Fitting a nanobody to 2-(hydroxymethyl)glutarate dehydrogenase

How does a binder cover nonpolar side chains while also satisfying the acidic groups and exposed backbone beside them? That is the problem posed by this helix-and-loop site on bacterial 2-(hydroxymethyl)glutarate dehydrogenase. All structures and binding outcomes here are computed, not measured.

Target sequence: MYRVGDEIGLGATVKIIHQLLAGVHIAAGAEAMALAARAGIPLDVMYDVVTHAAGNSWMFENRMRHVVDGDYTPKSAVDIFVKDLGLVADTAKALHFPLPLASTALNMFTSASNAGYGKEDDSAVIKIFTGIELPQKQELP

Starting nanobody: QVQLVESGGGLVQAGGSLRLSCAASGFTFSKANLAWYRQAPGKEREWVAAILAINNYIRYADSVKGRFTISRDNAKNTVYLQMNSLKPEDTAVYYCYVMLYKQYWGQGTQVTVSA

Here is the predicted structure of the unmutated complex.
């Protein structure tokens, strides 16, 4: 192996910091879509607005599509982000570094897992929000 | 009791026009966000157009932009979909939709566009 050990450690840290952003974007997207549903905005409309505006992200566009379609067949499961954001938290603790957004996202995914959605698509994190009705997966005739 | 009743569907040749109506009752219509959806045979139901109560904010699916116009008449508790330049691909059952504390759907009206 010709890699420097610091580069191998940096590579793992880089991946975990990426997962910080991925998890936070999914959690924030879910919160925004849940609020839209509570406000009586059709989720197809909210999705169209965000994906044509600056509030978009790759994770929002990819994962909130699943919410709009009501299809929580896992591309990546809720429990994957419980694990990955847990690793973010461990890394930050070792560095004495605060995680105001990532700790909230971890709590949201952990809540979804505890509610029984751990094996569903990570967009199922939206199901922690009550008092709303989400789109249902359509069964073709 | 929330009710949504669509009308105005029918058979039309490609390039023709139809106007759909949805008469609504059982809620404060002027404060509600209304939408049209459609479902073609063997396909999933898809969003077509929406008109929000605040400022009559309007959005269309890309497939209908420039051809369809949504509007509302708060005095008549009715939302409309004017469909122009119709294509065979527009053939579907068209559903009126409102989101209050839950989702409500009309019974649908059939639109058939012949080649």
């Amino acid at each position: 192996m010709y890699r420097v050990g610091d580069e191998i450690g940096l590579g793992a840290t880089v991946k975990i910091i990426h997962q910080l952003l991925a998890g936070v974007h999914i959690a924030a997207g879910a919160e925004a879509m849940a609020l839209a549903a509570r406000a009586g905005i059709p989720l197809d409309v909210m999705y169209d607005v965000v994906t044509h505006a600056a509030g978009n992200s790759w994770m929002f566009e990819n994962r909130m599509r699943h919410v709009v379609d009501g299809d929580y067949t896992p591309k990546s499961a809720v429990d994957i982000f419980v694990k990955d954001l847990g690793l973010v938290a461990d890394t930050a603790k070792a560095l004495h570094f605060p995680l105001p957004l990532a700790s909230t996202a971890l709590n949201m995914f952990t809540s979804a897992s505890n509610a029984g959605y751990g094996k569903e698509d990570d967009s199922a994190v939206i199901k922690i929000f009550t008092g709303i009705e989400l789109p249902q997966k359509q069964e073709l005739p | 009791q929330v009710q949504l009743v669509e009308s105005g569907g029918g058979l039309v040749q490609a390039g023709g026009s139809l106007r759909l109506s949805c008469a609504a009752s059982g809620f404060t219509f002027s404060k509600a966000n209304l939408a049209w959806y459609r479902q073609a045979p063997g396909k999933e139901r898809e969003w077509v157009a929406a008109i929000l109560a605040i400022n009559n904010y309007i959005r269309y699916a890309d497939s209908v932009k420039g051809r369809f116009t949504i509007s509302r008449d708060n005095a008549k508790n009715t939302v409309y979909l004017q469909m122009n330049s119709l294509k065979p691909e527009d053939t579907a059952v068209y559903y009126c939709y409102v989101m209050l504390y839950k989702q409500y759907w009309g019974q649908g009206t059939q639109v058939t566009v012949s080649a």

Numbering is sequential along each chain, not by an antibody scheme. Each mutant carries replacements in the nanobody and is compared with the parent sequence, the best design so far. CDR1, CDR2 and CDR3 are the nanobody's variable loops.

What happens with R59→H in CDR2, plus L100→R and Q103→L in CDR3?

Prediction: The mutant scores far below the parent sequence, with no reliable binding geometry. R59 had a salt bridge to target D48, Q103 had hydrogen bonds to target E133 and L134, and L100 only grazed target G40. Histidine, shorter and mostly neutral, probably loses the salt bridge, but no replacement can be blamed individually.

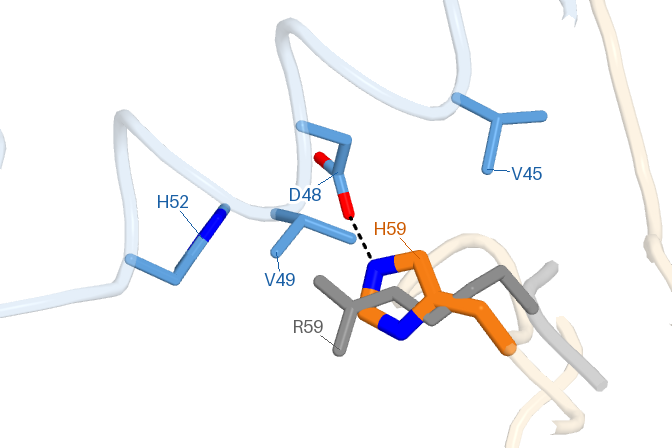
R59→H near target V45, D48, V49 and H52, with the old side chain gray, the new one orange and target residues blue. Only one of the repeated predictions is pictured each time, with dashes for its possible hydrogen bonds; the discussion ignores those that don't recur across predictions.

How do L52→D and Y57→E in CDR2 fare with K102→E in CDR3?

Prediction: The effect is strongly negative, and the nanobody cannot be placed with confidence. L52 lay at the edge of target P42, Y57 rested on target V49, and K102 on target E133. The new carboxylates would face nonpolar or acidic neighbors, a plausible mismatch.

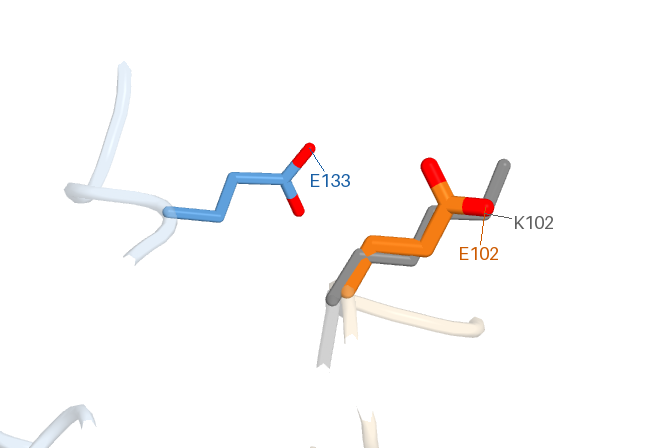
K102→E beside target E133, overlaid on the parent's pose.

What about Y57→G and R59→W in CDR2, with Y97→T in CDR3?

Prediction: This set is expected to diminish binding greatly, and no dependable complex emerges. The tyrosines had covered target V49 and P42, which smaller residues may fail to reach, and tryptophan cannot reproduce arginine's charge pairing with target D48.

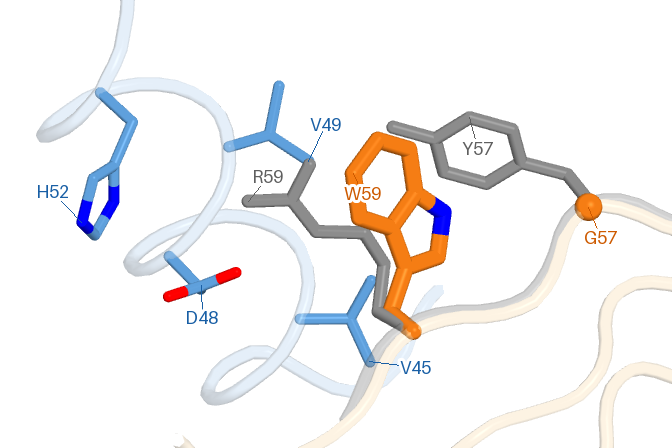
R59→W and Y57→G near target V45, D48, V49 and H52, overlaid on the parent's pose.

What follows from A35→E in CDR1, L52→M in CDR2 and Y97→I in CDR3?

Prediction: The mutant scores far below the parent sequence, and its placement is uncertain. All the original residues bordered target P42, Y97 closely and the others lightly. A charge beside that nonpolar ring may be costly, as may the loss of the aromatic contact.

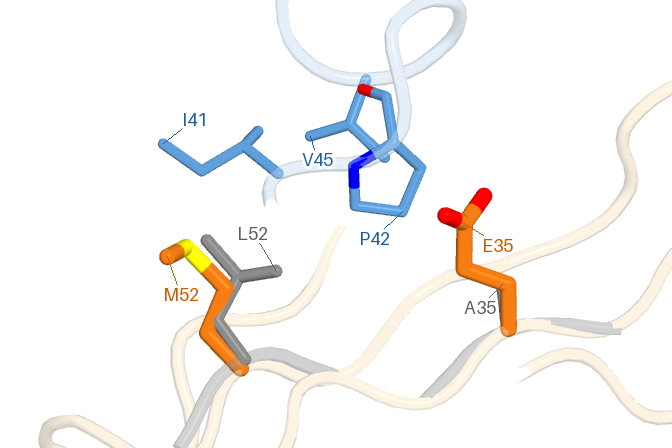
L52→M and A35→E near target I41, P42 and V45, overlaid on the parent's pose.

What does M99→G in CDR3 do on its own?

Prediction: It is predicted to boost binding, and it joins the parent sequence. Methionine lay against target A37 and G40, whereas glycine only brushes G40. Its neighbors gain, however: binder L100 forms a backbone-to-backbone hydrogen bond with target G40, and binder N33 settles against G40 and bonds to the backbone of target A39. Binder Q103 loses its bond to target L134. Removing the side chain seems to let the nanobody fit more closely around the target's backbone.

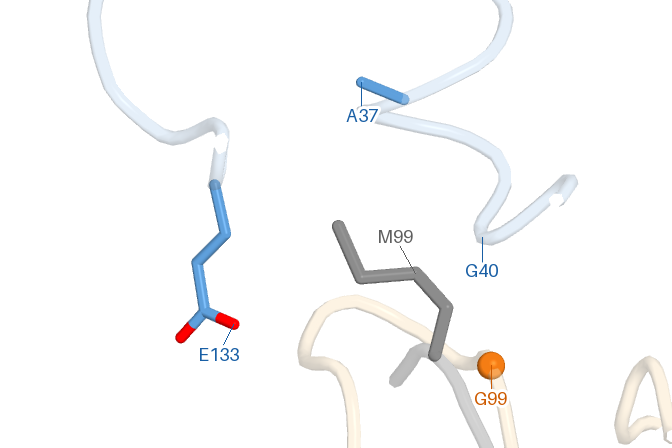
M99→G with target A37, G40 and E133.

How does L52→T in CDR2 compare?

Prediction: It scores far below the new parent sequence, without a convincing bound arrangement. In that parent, L52 rests against target I41. Threonine is shorter and more polar, so it probably cannot maintain this hydrophobic contact.

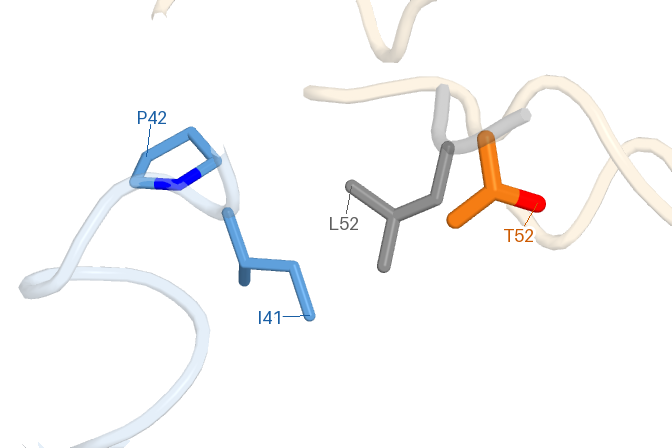
L52→T near target I41 and P42, overlaid on the parent's pose.

What happens when R59→T in CDR2 accompanies L100→H and Y101→M in CDR3?

Prediction: The effect is positive, and all three replacements pass into the parent sequence. T59 gives up the salt bridge and hydrogen bond to target D48 and only skims the surface. H100 keeps the backbone bond to target G40, and M101, like the tyrosine, hardly meets target R38. Binder A50 gains contact with target V45, while binder Y57 eases away from target V49. The salt bridge is evidently dispensable here, but the contacts do not clearly explain the gain or single out its source.

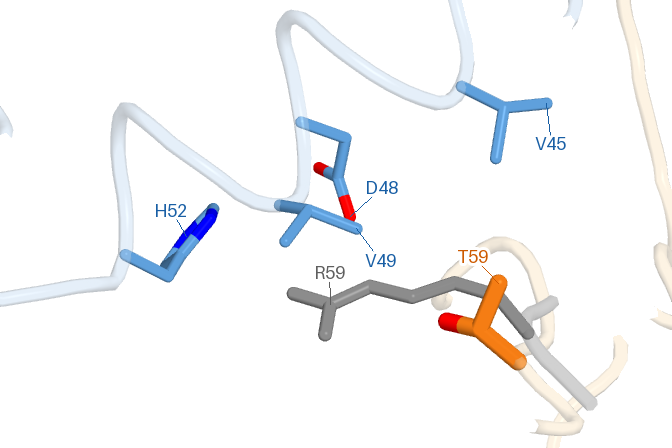
R59→T with target V45, D48, V49 and H52.

What is the effect of A35→M in CDR1?

Prediction: Modelled binding falls sharply, leaving no trustworthy pose. Alanine only just reached target P42. Methionine is also nonpolar, so size is the likely problem: a light contact need not mean there is room to spare.

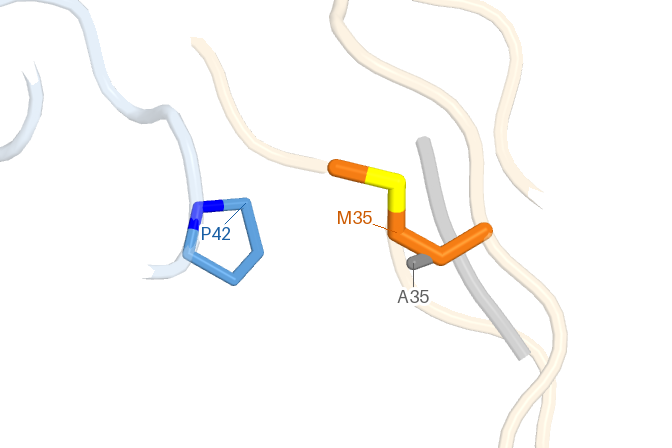
A35→M beside target P42.

How does L52→N in CDR2 fare?

Prediction: The mutant scores far below the parent sequence and has no well-defined placement. Asparagine is close to leucine in size but would present a polar amide to target I41. Together with the threonine result, this suggests that the position needs nonpolar character.

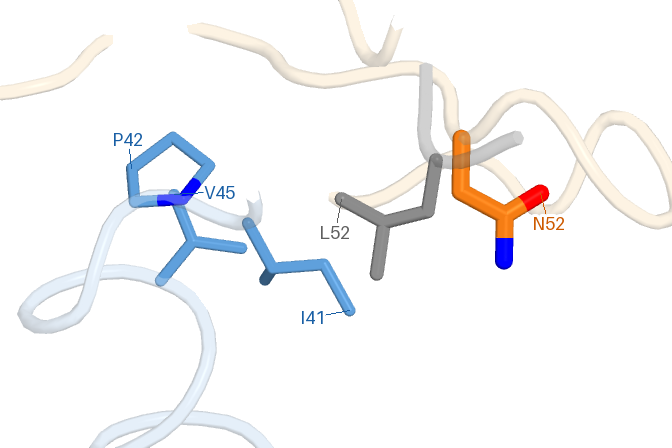
L52→N with target I41, P42 and V45.

What about N33→Q in CDR1, with L52→F and Y57→L in CDR2?

Prediction: The effect is negative, though the complex still forms in the model. Q33 keeps the hydrogen bond to target A39 but loses the one N33 made to the backbone of target G40. F52 touches target V45 as well as I41, L57 loses tyrosine's faint contact with target V49, and binder Y37 gains contact with target P42. The added packing may not repay the lost bond, although the replacements cannot be judged separately.

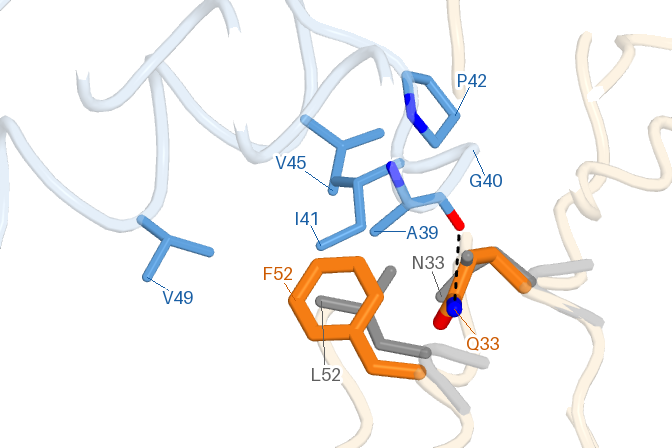
N33→Q and L52→F with target A39, G40, I41, P42, V45 and V49.

What comes of Y57→H in CDR2, with G99→P and H100→K in CDR3?

Prediction: These are expected to diminish binding severely, and the bound geometry is unresolved. Y57 and G99 had only glancing contacts, while H100 held target G40 through its backbone. Proline restricts backbone shape and could disturb that neighboring bond, though the other replacements may contribute.

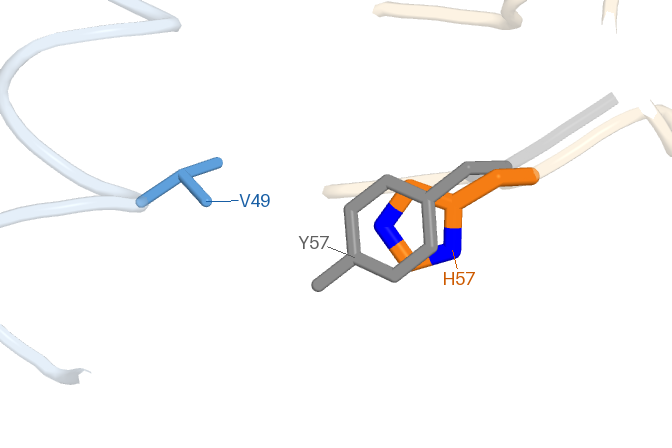
Y57→H beside target V49, overlaid on the parent's pose.

What does Y97→W in CDR3 do?

Prediction: It scores far below the parent sequence. Tyrosine both covered target P42 and hydrogen-bonded to the backbone of target G40, and tryptophan keeps only the packing. Binder H100 also loses its bond to G40, and binder N33 and A50 lose their packing against target I41 and V45, respectively. New contacts from binder T59 to target V45 and binder K102 to target E133 do not compensate. The larger ring, lacking a hydroxyl, appears to unsettle the surrounding fit.

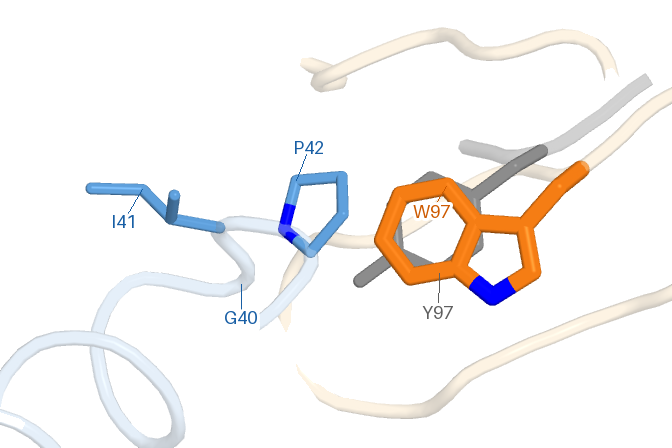
Y97→W with target G40, I41 and P42.

How do A50→G and L52→R in CDR2 fare with G99→A in CDR3?

Prediction: The effect is strongly negative, with no credible docking. A50 and L52 had covered target V45 and I41, so the mutant removes a methyl group and brings a charge to a nonpolar patch. Alanine might also crowd the approach to target A39 and G40 that glycine allowed.

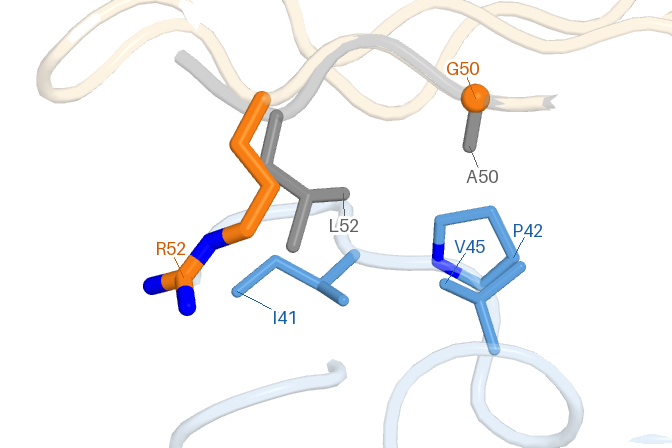
L52→R and A50→G near target I41, P42 and V45, overlaid on the parent's pose.

What happens with A35→D in CDR1, Y57→D in CDR2 and Y97→R in CDR3?

Prediction: The mutant scores far below the parent sequence and cannot be positioned reliably. A35 and Y57 lightly touched target P42 and V49, and Y97 engaged target G40 and P42. Charged side chains probably suit this uncharged surface poorly.

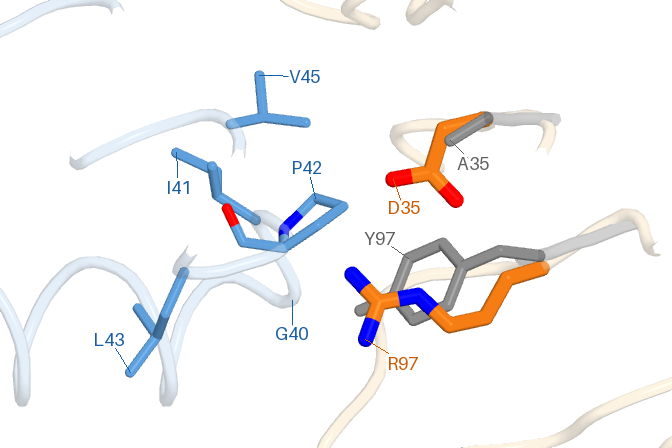
Y97→R and A35→D near target G40, I41, P42, L43 and V45, overlaid on the parent's pose.

What is the effect of H100→V in CDR3?

Prediction: The mutant scores about level with the parent sequence, which is retained. Valine makes the same backbone-to-backbone hydrogen bond with target G40 as histidine, and leucine before it. That probably explains why the side chain matters little in this exchange.

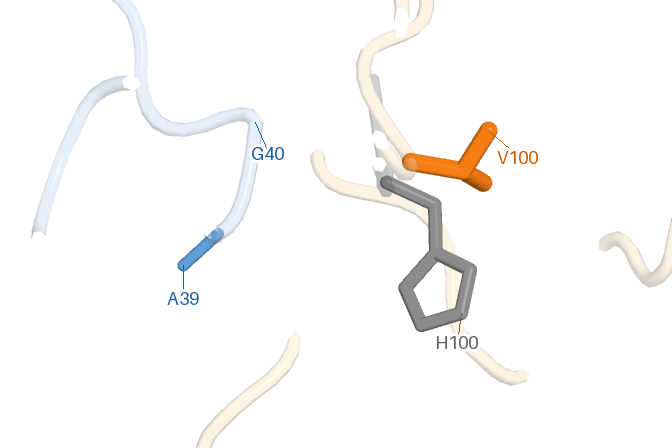
H100→V with target A39 and G40.

The best design overall carries R59→T, M99→G, L100→H and Y101→M. It scores far above the starting nanobody, and its interface is predicted with moderate confidence.

Final sequence: QVQLVESGGGLVQAGGSLRLSCAASGFTFSKANLAWYRQAPGKEREWVAAILAINNYITYADSVKGRFTISRDNAKNTVYLQMNSLKPEDTAVYYCYVGHMKQYWGQGTQVTVSA

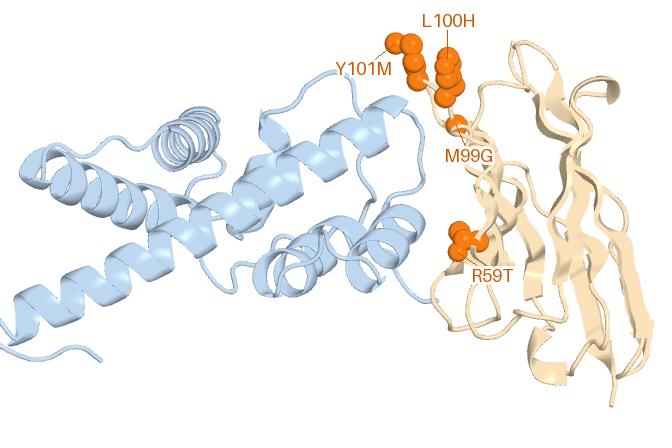
The final complex, with the target pale blue, the binder pale orange and side chains that differ from the start as orange spheres.

The predictions favor a binder that hydrogen-bonds to the target backbone at A39 and G40 while covering target I41, P42 and V45. On the binder, that means a short amide at N33, tyrosine's ring and hydroxyl at Y97, a hydrophobic side chain at L52, and small residues at A35 and probably A50. Glycine at binder position 99 appears to let the backbone at 100 reach the target, with some freedom in the side chain there.

Around this center, binder framework residues Y37 and W47 meet the target helix near D44, binder E44 and R45 meet the target loop around Q138, and binder Q103 holds target E133. None of these is tested alone, so their preferences remain open. A salt bridge to target D48 appears optional. The predictions argue against polar residues at binder position 52, bulk at 35 and tryptophan at 97 and, less certainly, against proline at 99 or new charges facing the nonpolar patch.